Side-chain replacements in a nanobody against a Providencia filamentous hemagglutinin domain protein

Target, a filamentous hemagglutinin N-terminal domain-containing protein from Providencia (possibly a single domain of it): MILNEINSNSATTLNGMIEVAGGKAQVIVANASGITCNNCGFINTNRTTLTTGKVELANEGSIANYNVQQGKIAINGRLDTNSPTDLIARSVAINGI

Starting nanobody (VHH): QVQLVESGGGLVQPGGSLRLSCAASRSISDYDDVGWYRQAPGKERESVASHLSELLLMYADSVKGRFTISRDNAKNTVYLQMNSLKPEDTAVYYCTTKKYYYDERSWGQGTQVTVSS

This is the structural model for those sequences.
Amino acid sequence: MILNEINSNSATTLNGMIEVAGGKAQVIVANASGITCNNCGFINTNRTTLTTGKVELANEGSIANYNVQQGKIAINGRLDTNSPTDLIARSVAINGI
Amino acid sequence: QVQLVESGGGLVQPGGSLRLSCAASRSISDYDDVGWYRQAPGKERESVASHLSELLLMYADSVKGRFTISRDNAKNTVYLQMNSLKPEDTAVYYCTTKKYYYDERSWGQGTQVTVSS
């Protein structure tokens, strides 16, 4: 599991193909300020989660909860992925394919 | 403030290869986003490749499969291996780091890459 938890006042912008280096893994991109995908995609993932929630781990290291207080996920154009993909936010906008 | 010094640019023929290096004055592990942008004449600066984290890499569609970003944390150095170069890759290439908490991005001075026959 790769947890990319961003603490920023600015949204994360994904403008390309995102690849897991090395072995296939679950990927979580978390930013409470928002996430924007502009024709983005994911390669070499077995599950992808985009969330504006704070990730809370259980004692064994699995995901216990996504604590969502704010933020938007925007998908502008394509979200190209070959694995189960979760979008977890207060709102999700899908704009053009 | 982090200082970033790029090297490895030059003139290369189409189909050729170059490897860019970026030496950082501080640990690159302290930064949330480390990578490469480029700017061609008359165009806006654009993202090329980034470490979103050590194991999570992002590539622009135009370079995916041709360019490879890597890093050596012990040497505070970021690399860009550029293969199958095209005239469209001609640009000044900038090393960049960002610390999201402070909304702070730092830039190197750039290295010129020219792809021409």

Residues are numbered sequentially along each chain, not by an antibody scheme. All structures and effects described here came from computation rather than experiment.

The site combined target strands with neighboring loops. In the starting design, which was the first working design, Leu55, Leu57 and Tyr59 of CDR2 formed backbone hydrogen bonds with the target's Ala21, Glu19 and Met17, respectively. Leu52, Leu56 and Met58 gathered around the target's Ile18, and framework Lys64 made a salt bridge with its Glu19. In CDR3, Tyr100 and Tyr101 met the target loop from Ile6 to Ser8.

Variant 1. Changing tyrosine 59 to glycine and tyrosine 101 to phenylalanine made predicted binding much weaker. The tyrosines had made backbone hydrogen bonds with the target's Met17 and Asn7, and the variant could not be placed reliably. Glycine may have loosened the CDR2 backbone, though neither replacement was tested alone.

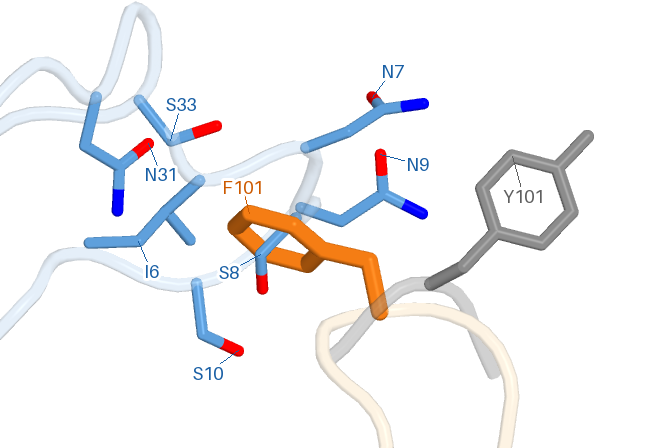
Tyrosine 101 to phenylalanine, overlaid on the earlier pose near target Ile6 to Ser10, with the old side chain gray, the new one orange and target residues blue. Each close-up shows one of several predicted models, with close polar atoms joined by dashes; the description keeps to bonds found in a majority of the models.

Variant 2. Serine 53 to alanine (CDR2) with aspartate 103 to asparagine (CDR3) was computed to be strongly unfavorable. Position 53 still only grazed the target's Ile2, which now packed against Leu56 instead of Leu55. Asp103 had brushed target Ser10, and the uncharged Asn103 brushed Ser8 to Ser10. These small shifts did not explain so large a loss.

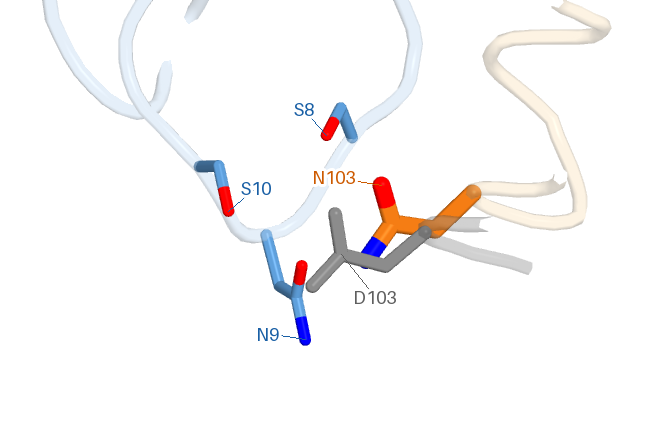
Aspartate 103 to asparagine beside target Ser8, Asn9 and Ser10.

Variant 3. Predicted affinity was lower with leucine 55 to isoleucine and methionine 58 to leucine. Ile55 kept the contacts with target Ile2 and Ala21. The shorter Leu58 still lay against target Gly16 and Ile18 but no longer reached Leu14, and Tyr101 stopped packing on target Asn7.

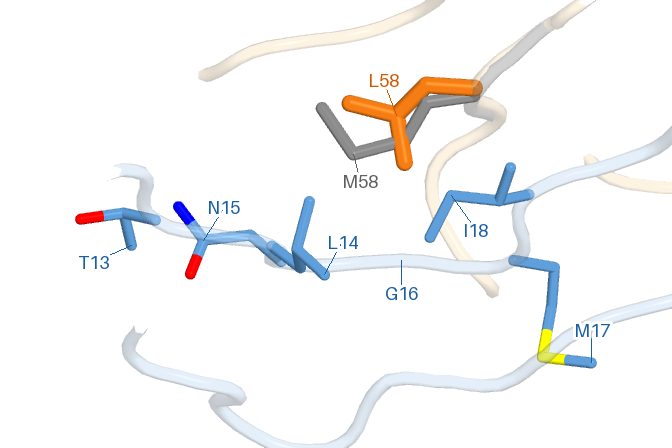
Methionine 58 to leucine along target Thr13 to Ile18.

Variant 4. With leucine 55 to proline and leucine 57 to glutamine, the nanobody was expected to be a much weaker binder. No dependable pose remained. Both leucines had paired with the target backbone while packing on its Ile2 and Ala21, respectively. Proline may have distorted that pairing, or polar glutamine may have suited the nonpolar contact poorly.

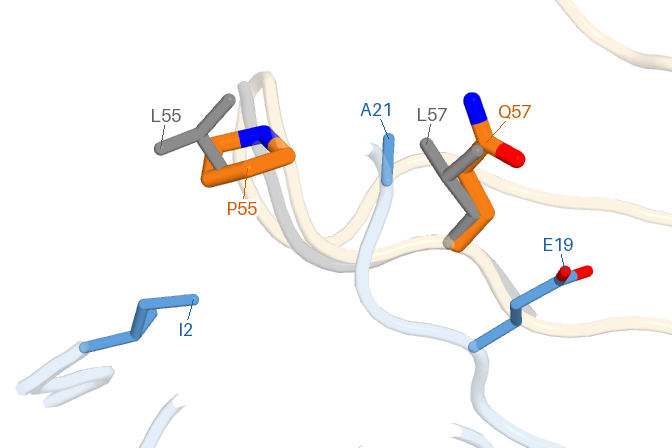
Leucine 55 to proline and leucine 57 to glutamine near target Ile2, Glu19 and Ala21.

Variant 5. Leucine 55 to isoleucine, on its own, weakened predicted binding. The packing on target Ile2 and the backbone bond to Ala21 persisted, and Lys64 gained contact with target Ile43, so the contacts offered no clear cause. Branching next to the backbone perhaps fitted less well, and this replacement could have accounted for the loss in variant 3.

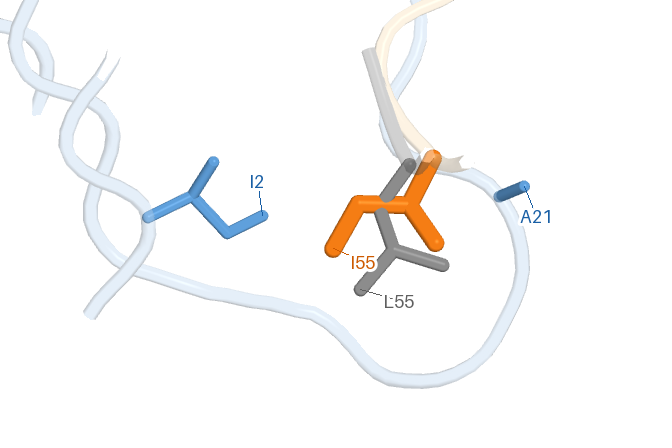
Leucine 55 to isoleucine beside target Ile2 and Ala21.

Variant 6. Serine 53 to proline together with leucine 57 to isoleucine gave much lower predicted affinity. Ser53 had lain at the fringe, near target Ile2, whereas Leu57 had bonded to the Glu19 backbone and packed on Ala21. The variant had no well-defined pose, possibly because one or both replacements restricted the shape of CDR2.

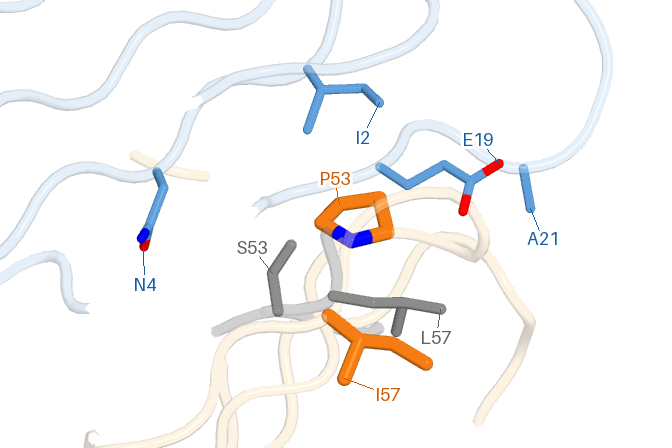
Serine 53 to proline and leucine 57 to isoleucine near target Ile2, Asn4, Glu19 and Ala21.

Variant 7. Methionine 58 to aspartate and tyrosine 101 to arginine were computed to be highly unfavorable as a pair. Met58 had covered the target's Leu14, Gly16 and Ile18, and Tyr101 had rested on its Asn7. No convincing complex was found. Burying a carboxylate on that nonpolar patch would probably be costly, although arginine may also have contributed.

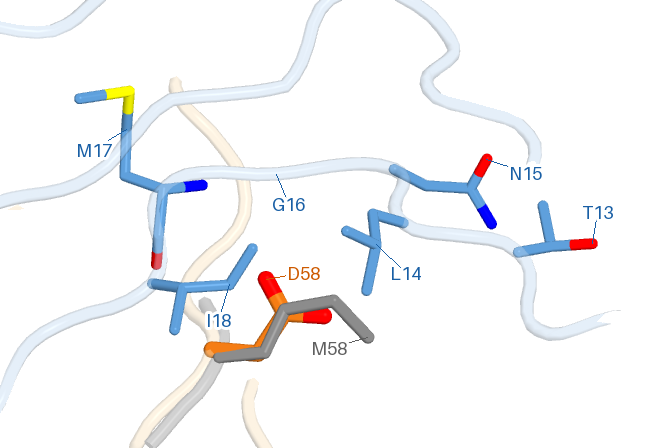
Methionine 58 to aspartate along target Thr13 to Ile18.

Variant 8. Tyrosine 101 to serine with tyrosine 102 to aspartate left predicted binding essentially unchanged, and the pair was not kept. Ser101 only skimmed target Asn7, giving up the tyrosine's packing and backbone bond. Position 102 had no lasting target contact in either form. Neither aromatic ring appeared essential.

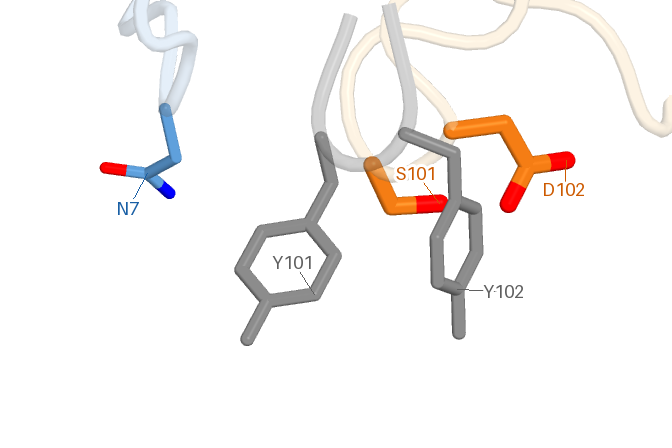
Tyrosine 101 to serine and tyrosine 102 to aspartate near target Asn7.

Variant 9. A much weaker binder was expected from leucine 52 to glycine and tyrosine 59 to leucine. Leu52 had packed on target Ile18 and Tyr59 had paired with the Met17 backbone, but the variant found no reliable pose. Glycine may have left a gap over Ile18, or the tyrosine ring may have been supporting CDR2.

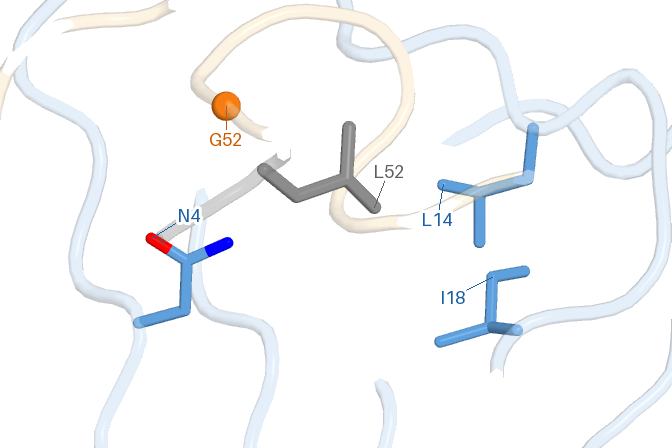
Leucine 52 to glycine, overlaid on the earlier pose, near target Asn4, Leu14 and Ile18.

Variant 10. Methionine 58 to leucine with tyrosine 102 to asparagine raised predicted affinity, and this became the working design. Leu58 packed on target Leu14 and Ile18 but left Gly16, while Asn102, like the tyrosine, made no persistent contact. Asp103 gained a hydrogen bond to target Ser8 and Lys64 gained packing on Ile43, although Tyr101 lost its packing on Asn7. The benefit could not be assigned to either replacement.

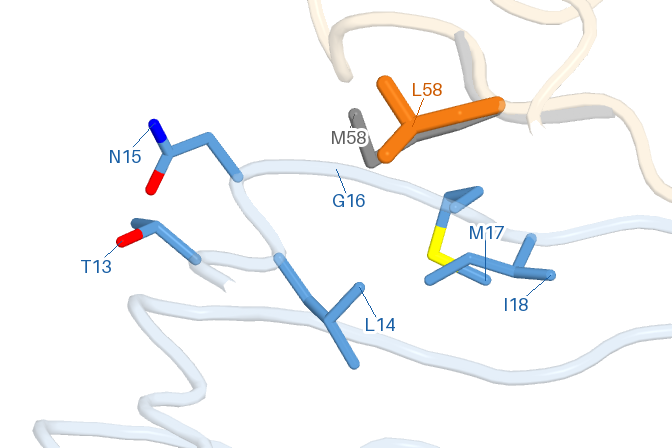
Methionine 58 to leucine beside target Leu14, Gly16 and Ile18.

Variant 11. Predicted binding became much weaker after changing aspartate 103 to leucine. In the working design, the carboxylate had hydrogen-bonded to the target's Ser8 and Ser10. Leucine is similar in size but cannot make those side-chain bonds, which probably explains why no dependable pose was obtained.

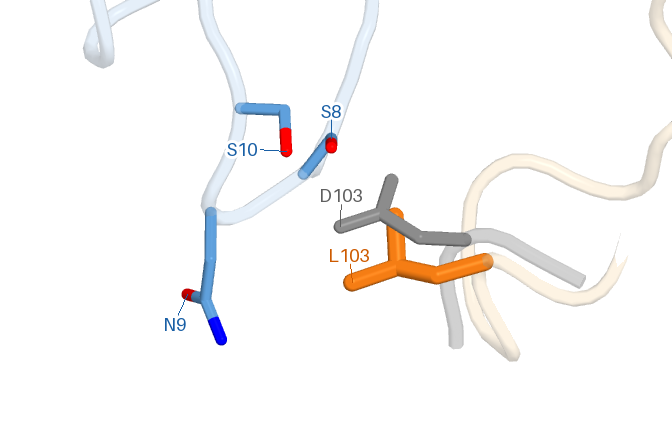
Aspartate 103 to leucine beside target Ser8, Asn9 and Ser10.

Variant 12. Tyrosine 101 to proline was computed to be favorable and was carried into the working design. The tyrosine had by then only grazed target Asn7. Pro101 made a backbone hydrogen bond with target Asn9, Asn102 also bonded to Asn9, and Tyr100 gained packing on Asn7. Asp103 lost its bond to target Ser10, and Leu58 traded target Leu14 for Gly16. Proline plausibly held CDR3 in a shape that matched the target loop.

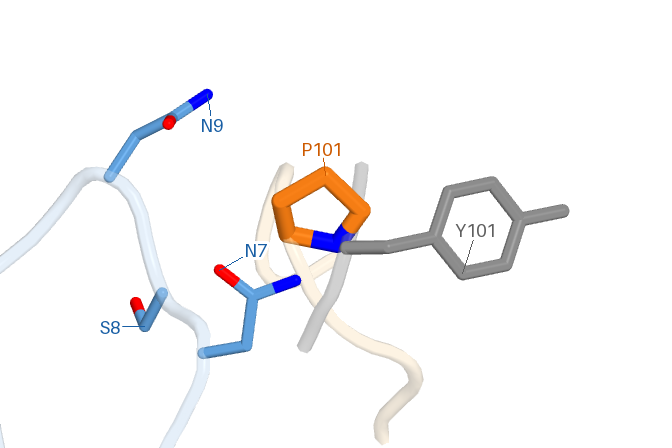
Tyrosine 101 to proline beside target Asn7, Ser8 and Asn9.

Variant 13. Leucine 58 to tyrosine and tyrosine 100 to isoleucine lowered predicted affinity. Tyr58 kept the packing on target Gly16 and Ile18 and added hydrogen bonds to the Asn15 and Gly16 backbone, while framework Asp61 also bonded to Asn15. Ile100 packed on target Asn4 and Ile6 rather than Ile6 to Ser8, and Pro101 moved from Asn9 to Asn7. Leu55 and Leu56 lost their packing on target Ile2 and Asn4, respectively. The added bonds apparently did not repay this rearrangement.

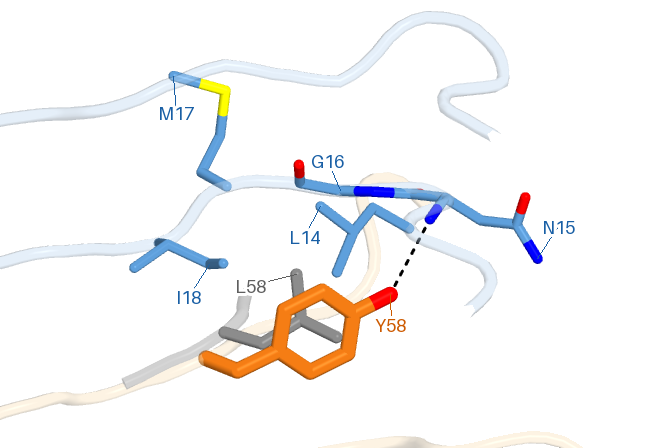
Leucine 58 to tyrosine along target Leu14 to Ile18.

Variant 14. With aspartate 33 to glutamate (CDR1) and tyrosine 100 to phenylalanine, the nanobody was expected to be a stronger binder, and both replacements joined the working design. Position 33 had no regular target contact before or after. Phe100 covered target Ile6, Asn7 and Ser8 as the tyrosine had, suggesting that the hydroxyl was dispensable. The contacts did not reveal the source of the gain.

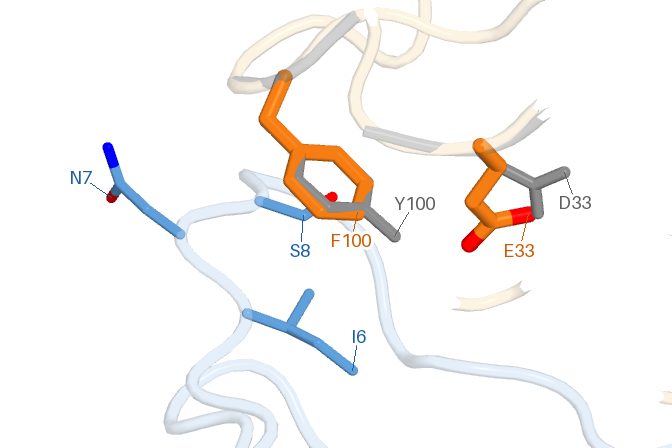
Tyrosine 100 to phenylalanine and aspartate 33 to glutamate, shown with target Ile6, Asn7 and Ser8.

Variant 15. Leucine 52 to isoleucine plus proline 101 to glycine gave far weaker predicted binding. Ile52 still packed on target Ile18. Gly101 lost the backbone bond to target Asn9 and merely brushed Asn7, while Asn102 lost its Asn9 bond and Phe100 its Asn7 packing. This pattern suggested a loosened CDR3, without excluding a cost from isoleucine.

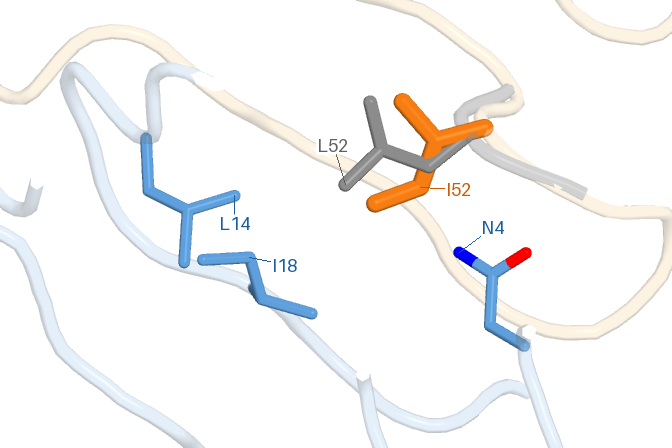
Leucine 52 to isoleucine near target Asn4, Leu14 and Ile18.

Variant 16. Serine 53 to arginine was computed to be very unfavorable. The serine had made only glancing contact with target Asn4, yet the variant could not be placed with confidence. A long, charged side chain may have crowded this edge of the site or disturbed CDR2.

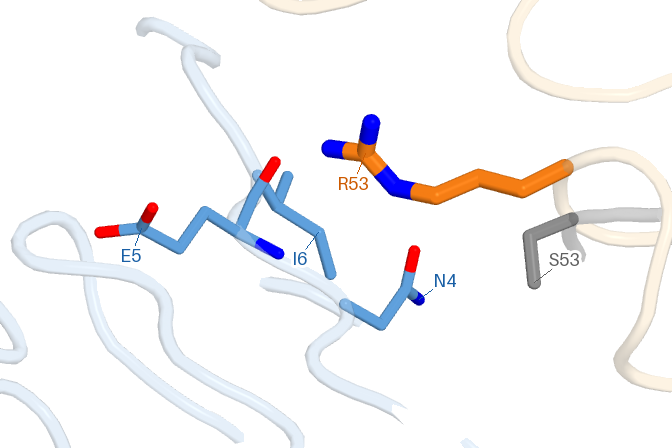
Serine 53 to arginine, overlaid on the earlier pose, near target Asn4, Glu5 and Ile6.

Variant 17. Predicted affinity fell sharply with leucine 52 to glutamine and phenylalanine 100 to histidine. The old side chains had packed on target Ile18 and on Ile6 to Ser8, respectively, and no reliable complex remained. Both replacements brought polar groups to positions facing an isoleucine, so either could have been responsible.

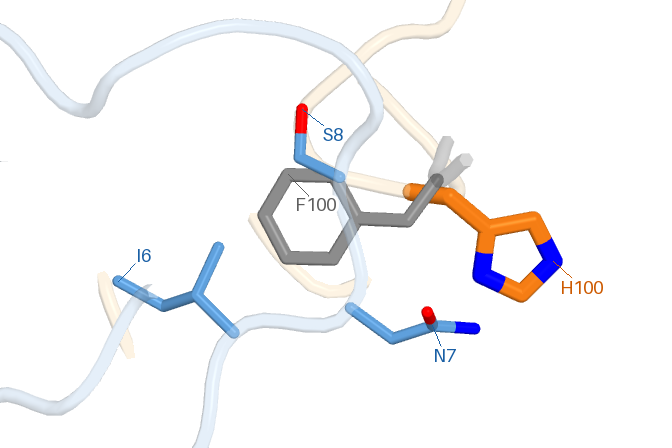
Phenylalanine 100 to histidine, overlaid on the earlier pose, near target Ile6, Asn7 and Ser8.

Variant 18. Leucine 58 to threonine produced what was expected to be a much weaker binder. Thr58 hydrogen-bonded to the backbone of target Met17 but lost the leucine's packing on Ile18. Covering that isoleucine seemed to matter more than adding a polar bond.

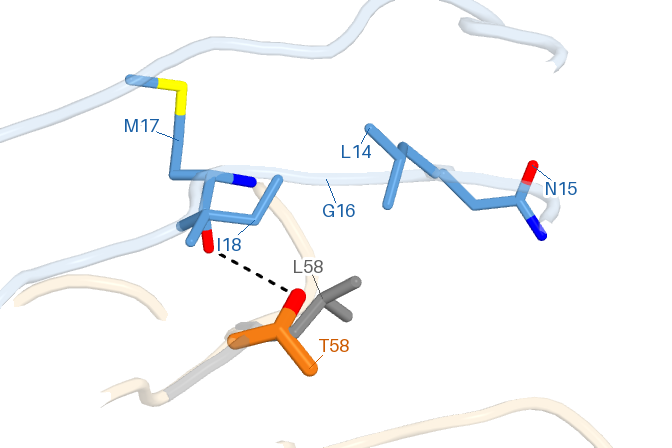
Leucine 58 to threonine along target Leu14 to Ile18.

The best design was variant 14, with much stronger predicted binding than the start and a confidently modelled interface. It carried aspartate 33 to glutamate, methionine 58 to leucine, tyrosine 100 to phenylalanine, tyrosine 101 to proline and tyrosine 102 to asparagine.

Final nanobody: QVQLVESGGGLVQPGGSLRLSCAASRSISDYDEVGWYRQAPGKERESVASHLSELLLLYADSVKGRFTISRDNAKNTVYLQMNSLKPEDTAVYYCTTKKFPNDERSWGQGTQVTVSS

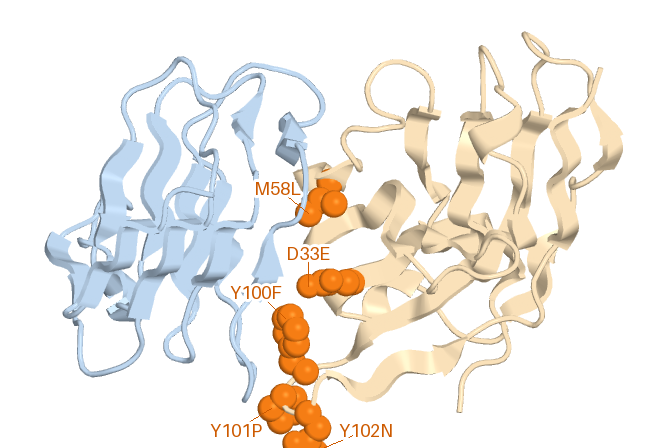
The whole final complex, with the target pale blue, the nanobody pale orange and side chains that differ from the start as orange spheres.

On the target's strands, the predictions favored a CDR2 paired through the backbone of Leu55, Leu57 and Tyr59 with target Ala21, Glu19 and Met17. Nonpolar side chains, leucines at 52, 56 and 58, covered target Ile18, and leucine was preferred to isoleucine at 55, against target Ile2. Framework Lys64 and Asp61 added salt bridges to target Glu19 and Arg78, although these positions and Leu56 were never varied.

On the target's Ile6 to Ser10 loop, the predictions favored an aromatic ring at 100, proline at 101 and a hydrogen-bonding aspartate at 103 facing Ser8, with Asn102 bonding to target Asn9. The clearest replacements to avoid were a small polar residue at 58, a nonpolar one at 103 and a bulky charged one at 53. Glycine or proline in CDR2, glycine at 101 and polar residues at 52, 57 or 100 also accompanied much weaker predicted binding, but were seen only alongside a second replacement.